Editing a minibinder against a YbaB/EbfC family protein

A tryptophan on one of the target's helices marked this site, and both helices of the 72-residue starting binder leaned against it. The target was a YbaB/EbfC DNA-binding family protein from Actinomycetaceae, possibly just one domain of it. All structures and outcomes here were computed rather than measured, so every statement about binding is a prediction from a modelled interface.

Target sequence: MNPEETYSAIENLLNEWQSQAEQKAIDSQKLVDDIAQVEVVAESQDRCVRVVVDSNGALTDLTLSEDMYDYEPGELAGTILDLFTQARSDVADQVRDLTSAAWGADSPDVEATMRSYRSPNRG

Starting binder: NDEEEEKDEIKKLIEKLERMLKKLRILLKAAKKKAKHHHHHGHHEHLIRFLESIIRKVEKFMEILKAQLESN

Co-folded model of the target and the binder:
Amino acid sequence: MNPEETYSAIENLLNEWQSQAEQKAIDSQKLVDDIAQVEVVAESQDRCVRVVVDSNGALTDLTLSEDMYDYEPGELAGTILDLFTQARSDVADQVRDLTSAAWGADSPDVEATMRSYRSPNRG
Amino acid sequence: NDEEEEKDEIKKLIEKLERMLKKLRILLKAAKKKAKHHHHHGHHEHLIRFLESIIRKVEKFMEILKAQLESN
Repeated sequence: MNPEETYSAIENLLNEWQSQAEQKAIDSQKLVDDIAQVEVVAESQDRCVRVVVDSNGALTDLTLSEDMYDYEPGELAGTILDLFTQARSDVADQVRDLTSAAWGADSPDVEATMRSYRSPNRG
Repeated sequence: NDEEEEKDEIKKLIEKLERMLKKLRILLKAAKKKAKHHHHHGHHEHLIRFLESIIRKVEKFMEILKAQLESN
């Protein structure tokens, strides 16, 4: 291969690297946006209690119907906490699915991301 | 002549690498800015590490080409 053919091949490779970098930035922004849209609604069997949890694991809405007065206070509190726990687990599962699809299930970056969704004890 | 043609090709590649590096650094700066303002820094860190790796490869390659141009 003469020098001109070699330099042309190198130029084509560099163009491909540039394109890959630009696409990676686009894909990364889409992942961030997709994660930010994760929202889980959990509702009790009798539909009395409804909780909404956002992509950060925060409780952003809590709705109680008039049927709440049929509950003992401890029973109602327990139901709320159970729904919140379930919703947070669903959020974490969805984030794992999104990051696994983007980076591969075996990527250390998936596990690094999931650390922020585990226990409040941040271990 | 052949030597001058080779030097011209090397110069063209260096100019292309410089333009590519400018674009990559803009992308990296944008990624670092976003990481500074988000709760989940890990999403942006993946992109940051990727871009830094490419930038290092481009910088190394450009250094090699400049040395080759100087030796001829």

That tryptophan was the target's W17. The binder's first helix ran past it from the target's Y7 to Q29, a histidine-rich loop reached the target's N56, and the second helix came back past the target's W103, D109 and K24. Each trial edited the parent, meaning the best design up to that point.

1. With R49→F, the target was predicted to be held more weakly, and the parent stayed. R49, on the binder's second helix, had formed a salt bridge with the target's D109. Phenylalanine cannot pair with a carboxylate, which may explain the result, but the edited complex could not be modelled reliably, so its contacts remained uncertain.

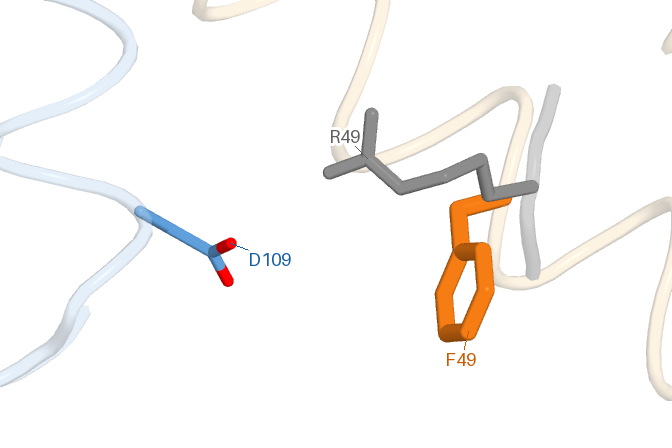
R49→F beside the target's D109, with the old side chain gray, the new one orange and target residues blue, as in all the close-ups. Throughout, dashed lines are the polar contacts of just the one model drawn; the text goes by what most predictions agree on, which may be fewer bonds.

2. With E9→P/H44→F, the modelled complex seemed more tightly bound, and both edits were kept. On the second helix, H44 had only grazed the target's V32, whereas phenylalanine lay against S28 and V32, plausibly a better nonpolar match. On the first helix, P9 met the target's Y7 as glutamate had, though the binder's E6 lost its hydrogen bond and packing there. Neither edit was tested alone.

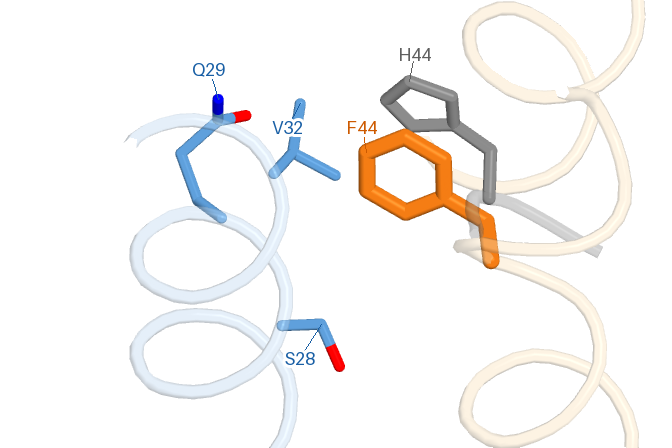
H44→F with the target's S28, Q29 and V32.

3. Against the target, L51→I made for a worse predicted binder and was dropped. Leucine on the second helix had rested on the target's A21, while isoleucine made no lasting contact, perhaps because its earlier branching shortened its reach. The binder's H46 gained a hydrogen bond to the target's K24, but binder K16 and L27 lost their packing against target E11 and E22.

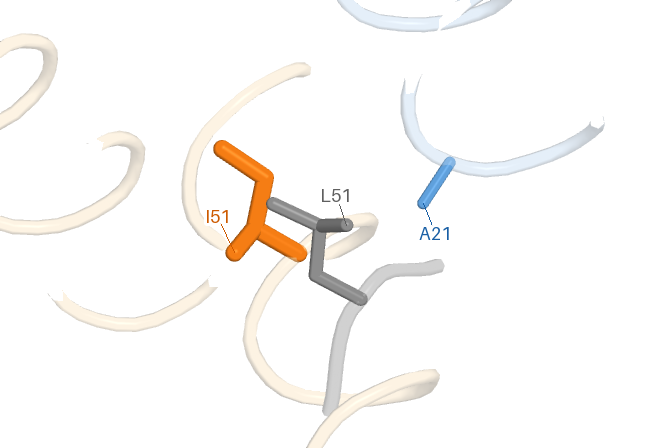
L51→I with the target's A21.

4. Once F61→V was made, the target was expected to be held more tightly, and this became the parent. Phenylalanine, late in the second helix, had leaned on the target's L14, and valine met W17 instead. The binder's H46 also gained packing and a hydrogen bond with the target's K24, although binder L13 and L27 slipped off target I10 and E22. The smaller side chain may have let the helix settle differently.

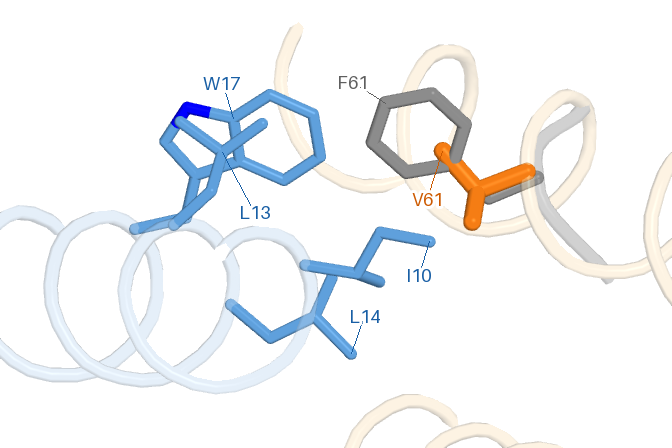
F61→V with the target's I10, L13, L14 and W17.

5. With H43→P, the predicted complex seemed far more tightly bound, and the edit was carried forward. Histidine had lain against the target's I35 and Y117, whereas proline nestled among S28, L31, V32 and W103. The binder's H40 took up the contact with target I35 and hydrogen-bonded to S55, and binder L13 regained target I10. Proline is well tolerated in a helix's first turn, and its compact ring probably suited this largely nonpolar patch.

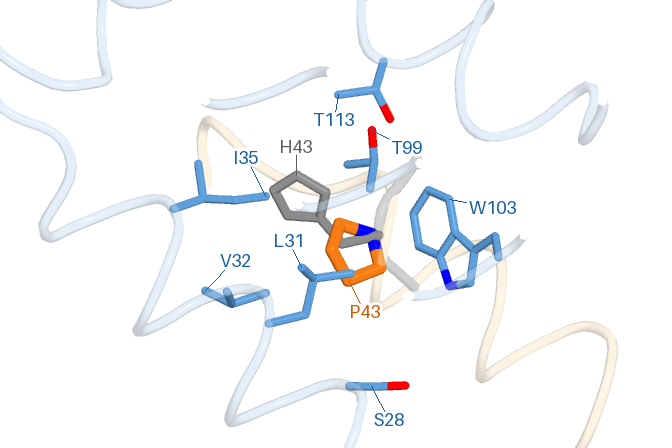
H43→P with target residues including S28, L31, V32, I35 and W103.

6. K57→L/Q68→I made for a worse binder in the model, so neither was kept. Both sat on the second helix, where leucine still met the target's W17 and isoleucine lost glutamine's faint contact with the target's Y7. The binder's I54 and H46 also stopped packing against target W17 and K24, respectively. The loss could not be assigned to either edit.

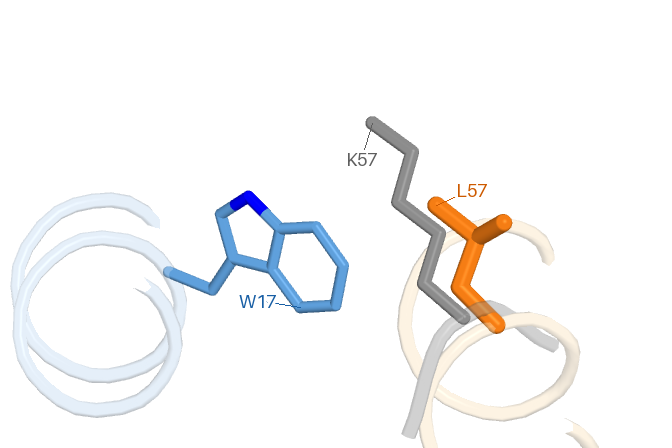
K57→L with the target's W17.

7. With K57→Y, the target was predicted to be held far more weakly, and the parent stood. Lysine had lain along the target's W17, but tyrosine found no stable contact. The binder's V61 also left W17, and its H46 lost both packing and a hydrogen bond with the target's K24. A slender, flexible chain with a positive tip may suit this tryptophan better than either branched leucine or a rigid ring.

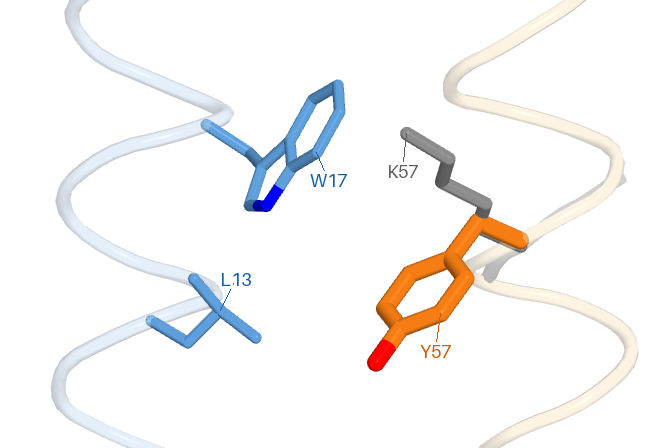
K57→Y with the target's L13 and W17.

8. With F50→L, the computed complex seemed more loosely bound, and the edit was discarded. From the middle of the second helix, phenylalanine had spanned the target's Q20, A21 and K24, while leucine reached only K24. The binder's I54 picked up the target's A21, but that apparently did not replace the broad face of the ring.

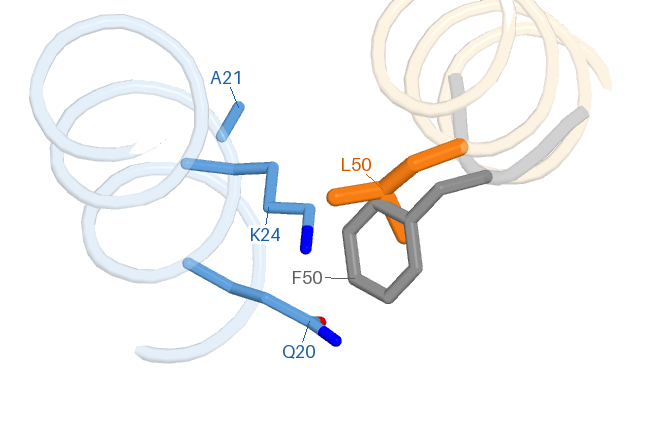
F50→L with the target's Q20, A21 and K24.

9. K34→H made for a worse predicted binder and was not retained. Lysine, late in the first helix, had hydrogen-bonded to the target's Q29, which histidine only brushed. Histidine can donate a hydrogen bond too, but it probably lacked the reach.

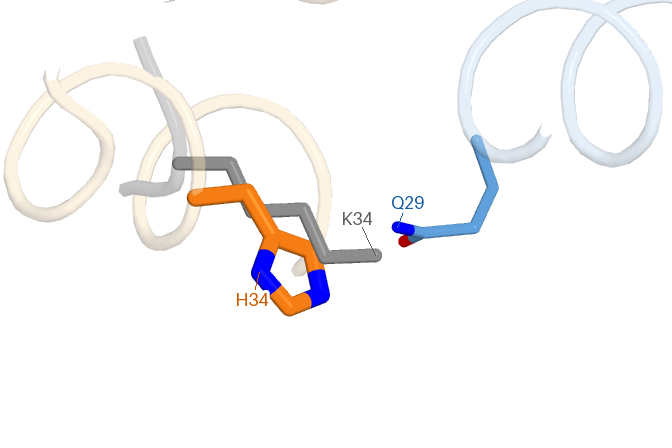
K34→H with the target's Q29.

10. With G42→F/P43→W, the modelled target was held more weakly, leaving the parent in place. At the start of the second helix, phenylalanine settled on the target's T113, which glycine had hardly reached. Tryptophan met the target's V32 and I35 but gave up proline's contacts with S28, L31 and W103, and the binder's H40 lost its hold on target I35 and S55. Crowding was a plausible cause, though the edits were not separated.

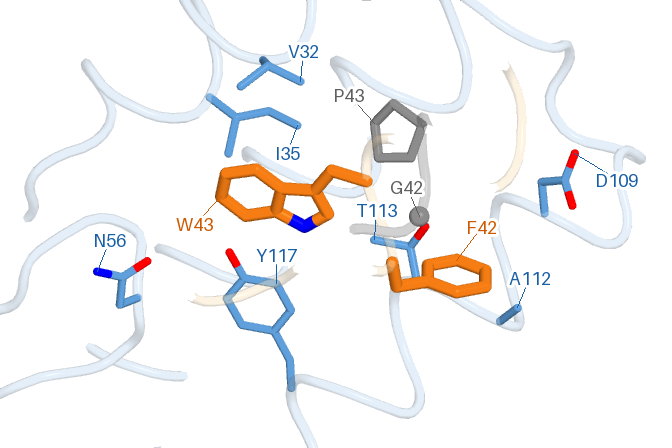
G42→F/P43→W with target residues including V32, I35 and T113.

11. With G42→Q, the predicted complex seemed more tightly bound, and it became the new parent. Glycine had only skimmed the target's W103 and T113, whereas glutamine lay against A112 and T113, this time with the binder's P43 intact. It probably helped by covering surface that glycine left bare, and it also favors a helix more than glycine does.

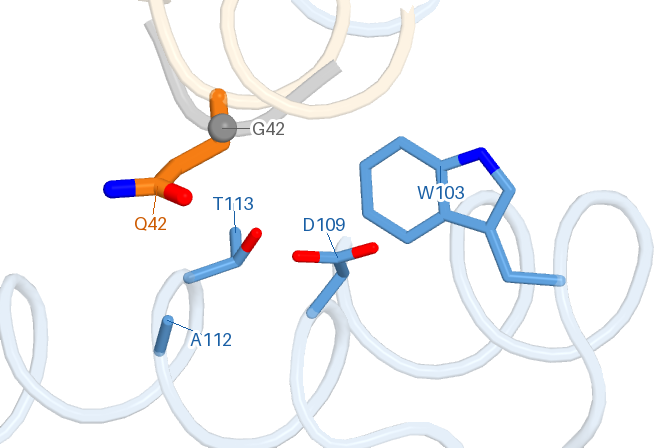
G42→Q with the target's W103, D109, A112 and T113.

12. I54→V left the binder essentially unchanged in predicted strength, so the parent was retained. Shortening this second-helix side chain reduced its packing against the target's W17 to a light touch. The binder's F50 gained contact with the target's A21, which may have compensated.

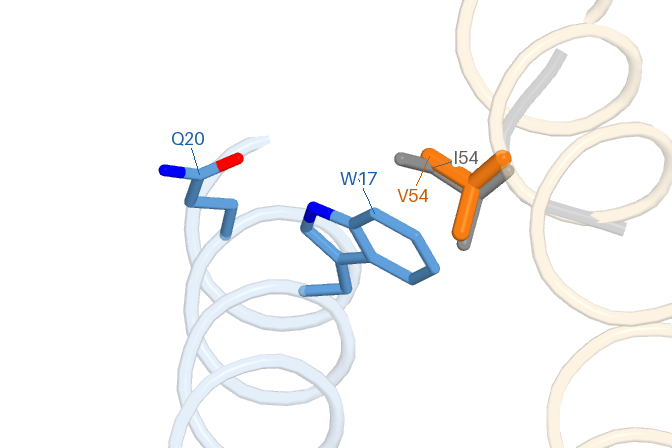
I54→V with the target's W17 and Q20.

13. With K11→R, the target was expected to be held about as tightly, and the edit was not taken up. Neither side chain at this first-helix position engaged the target consistently, and the swap preserved the positive charge.

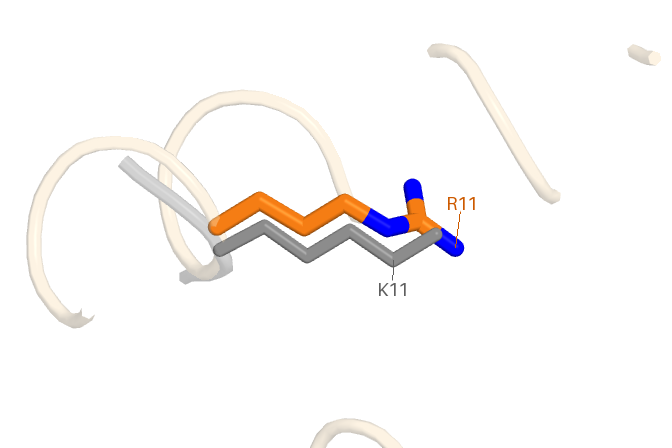
K11→R, with no target residue close enough to be drawn.

14. With E6→L/H40→Q, the modelled complex seemed about as tightly bound, and the parent stayed. Early in the first helix, glutamate had grazed the target's Y7, and leucine grazed P3 and Y7. In the loop, glutamine kept the target's I35 but gave up histidine's contact with A36 and hydrogen bonds to S55 and N56, bonding to Y117 instead. Binder F50 gained target A21, while binder K16 lost its salt bridge to target E11 and binder H39 its hydrogen bond to N56. The contacts did not readily explain so even a result.

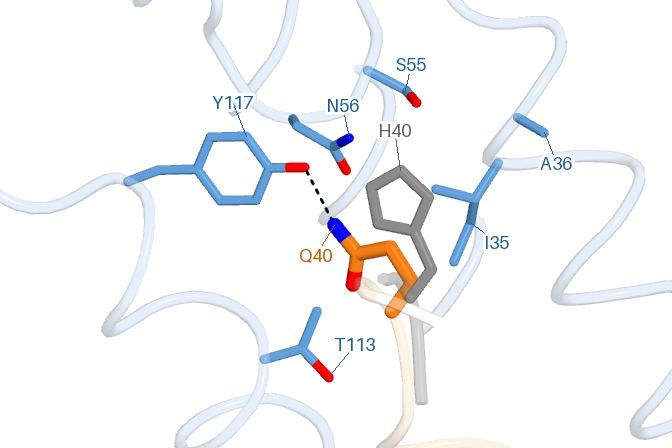
H40→Q with target residues including I35, A36, S55, N56 and Y117.

15. H39→P made for a virtually unchanged binder in the prediction and was left out. This loop histidine had lain against the target's N56 and hydrogen-bonded to it, while proline scarcely reached it. That bond apparently contributed little, perhaps because it competed with water.

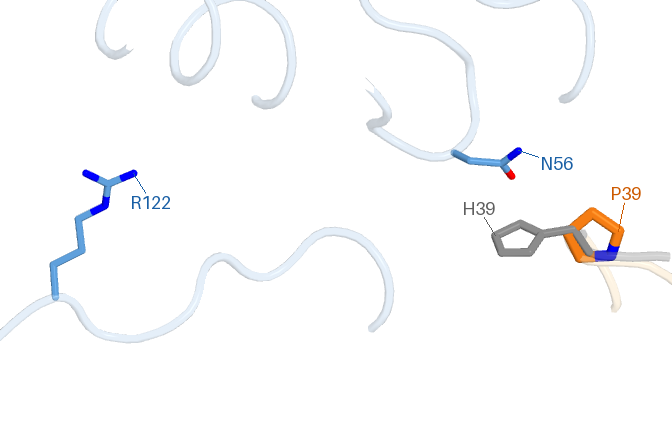
H39→P with the target's N56 and R122.

16. With L24→P, the target was predicted to be held more weakly, and the edit was rejected. Leucine had made only glancing contact with the target's A21, and proline made none that lasted. Binder M20 gained target N15 and binder L27 gained E22 and A25, but binder M20 and V61 both left W17, and binder K16 lost its hydrogen bond to N15. Proline in the middle of the first helix probably bent it.

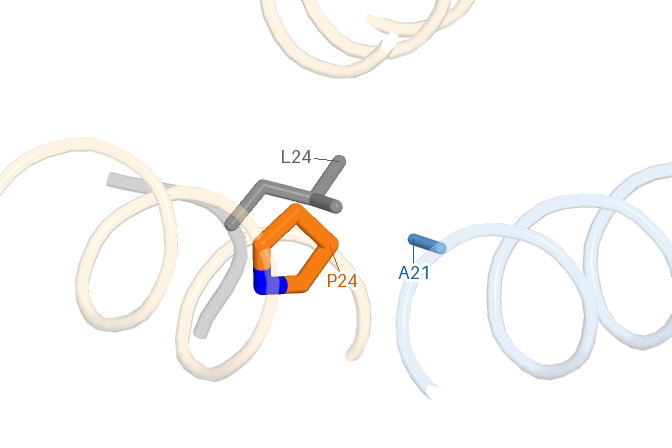
L24→P with the target's A21.

17. With K23→A, the computed complex seemed about as tightly bound, so the parent was kept. This first-helix lysine had just brushed the target's Q18, and alanine's loss of that marginal contact appeared to cost little.

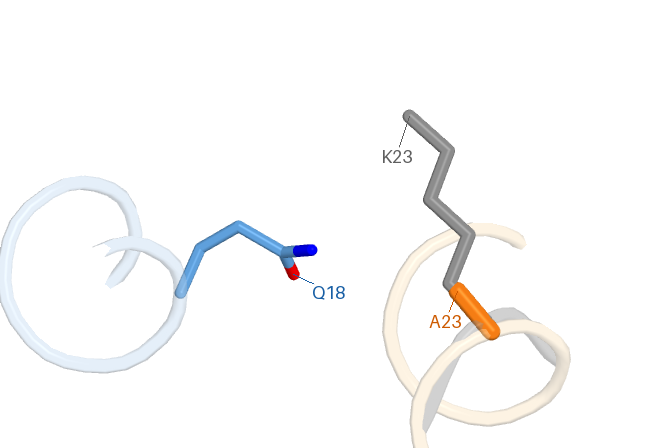
K23→A with the target's Q18.

The best design overall came from trial 11 and carried E9→P/G42→Q/H43→P/H44→F/F61→V. It was predicted to bind far better than the start, with a confidently modelled interface.

Final binder: NDEEEEKDPIKKLIEKLERMLKKLRILLKAAKKKAKHHHHHQPFEHLIRFLESIIRKVEKVMEILKAQLESN

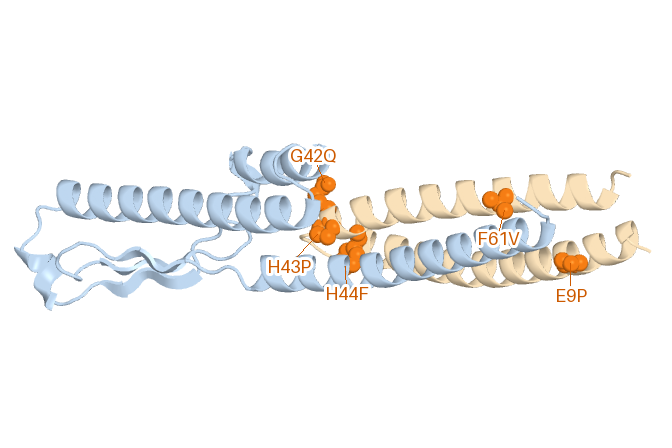
The final complex, with the target pale blue, the binder pale orange and side chains that differ from the start as orange spheres.

The predictions favored a close fit at the start of the binder's second helix. Proline at 43, against the target's S28, L31, V32 and W103, gave the largest gain, and glutamine at 42 added cover over A112 and T113. Phenylalanine at 44 suited the target's V32, though it was only tested alongside P9. Around the target's W17, the models preferred lysine at binder position 57 and a small valine at 61, supported by M20, I54 and V58, with valine tolerated at 54.

Between those patches, the predictions favored an aromatic ring at binder position 50 over the target's Q20 and K24, and leucine at 51 against A21. They also favored long, basic side chains for the polar partners, with binder R49 facing target D109 and binder K34 facing Q29. The binder's H46 linked target K24 and D109 but was never edited. Binder positions 11, 23 and 39 tolerated the swaps tried, as did 6 and 40 together. The changes to avoid, by these predictions, were tyrosine at 57 above all, then paired bulky rings at 42 and 43, proline in the middle of the first helix, and replacements that lost the reach or charge of positions 34, 49, 50 and 51.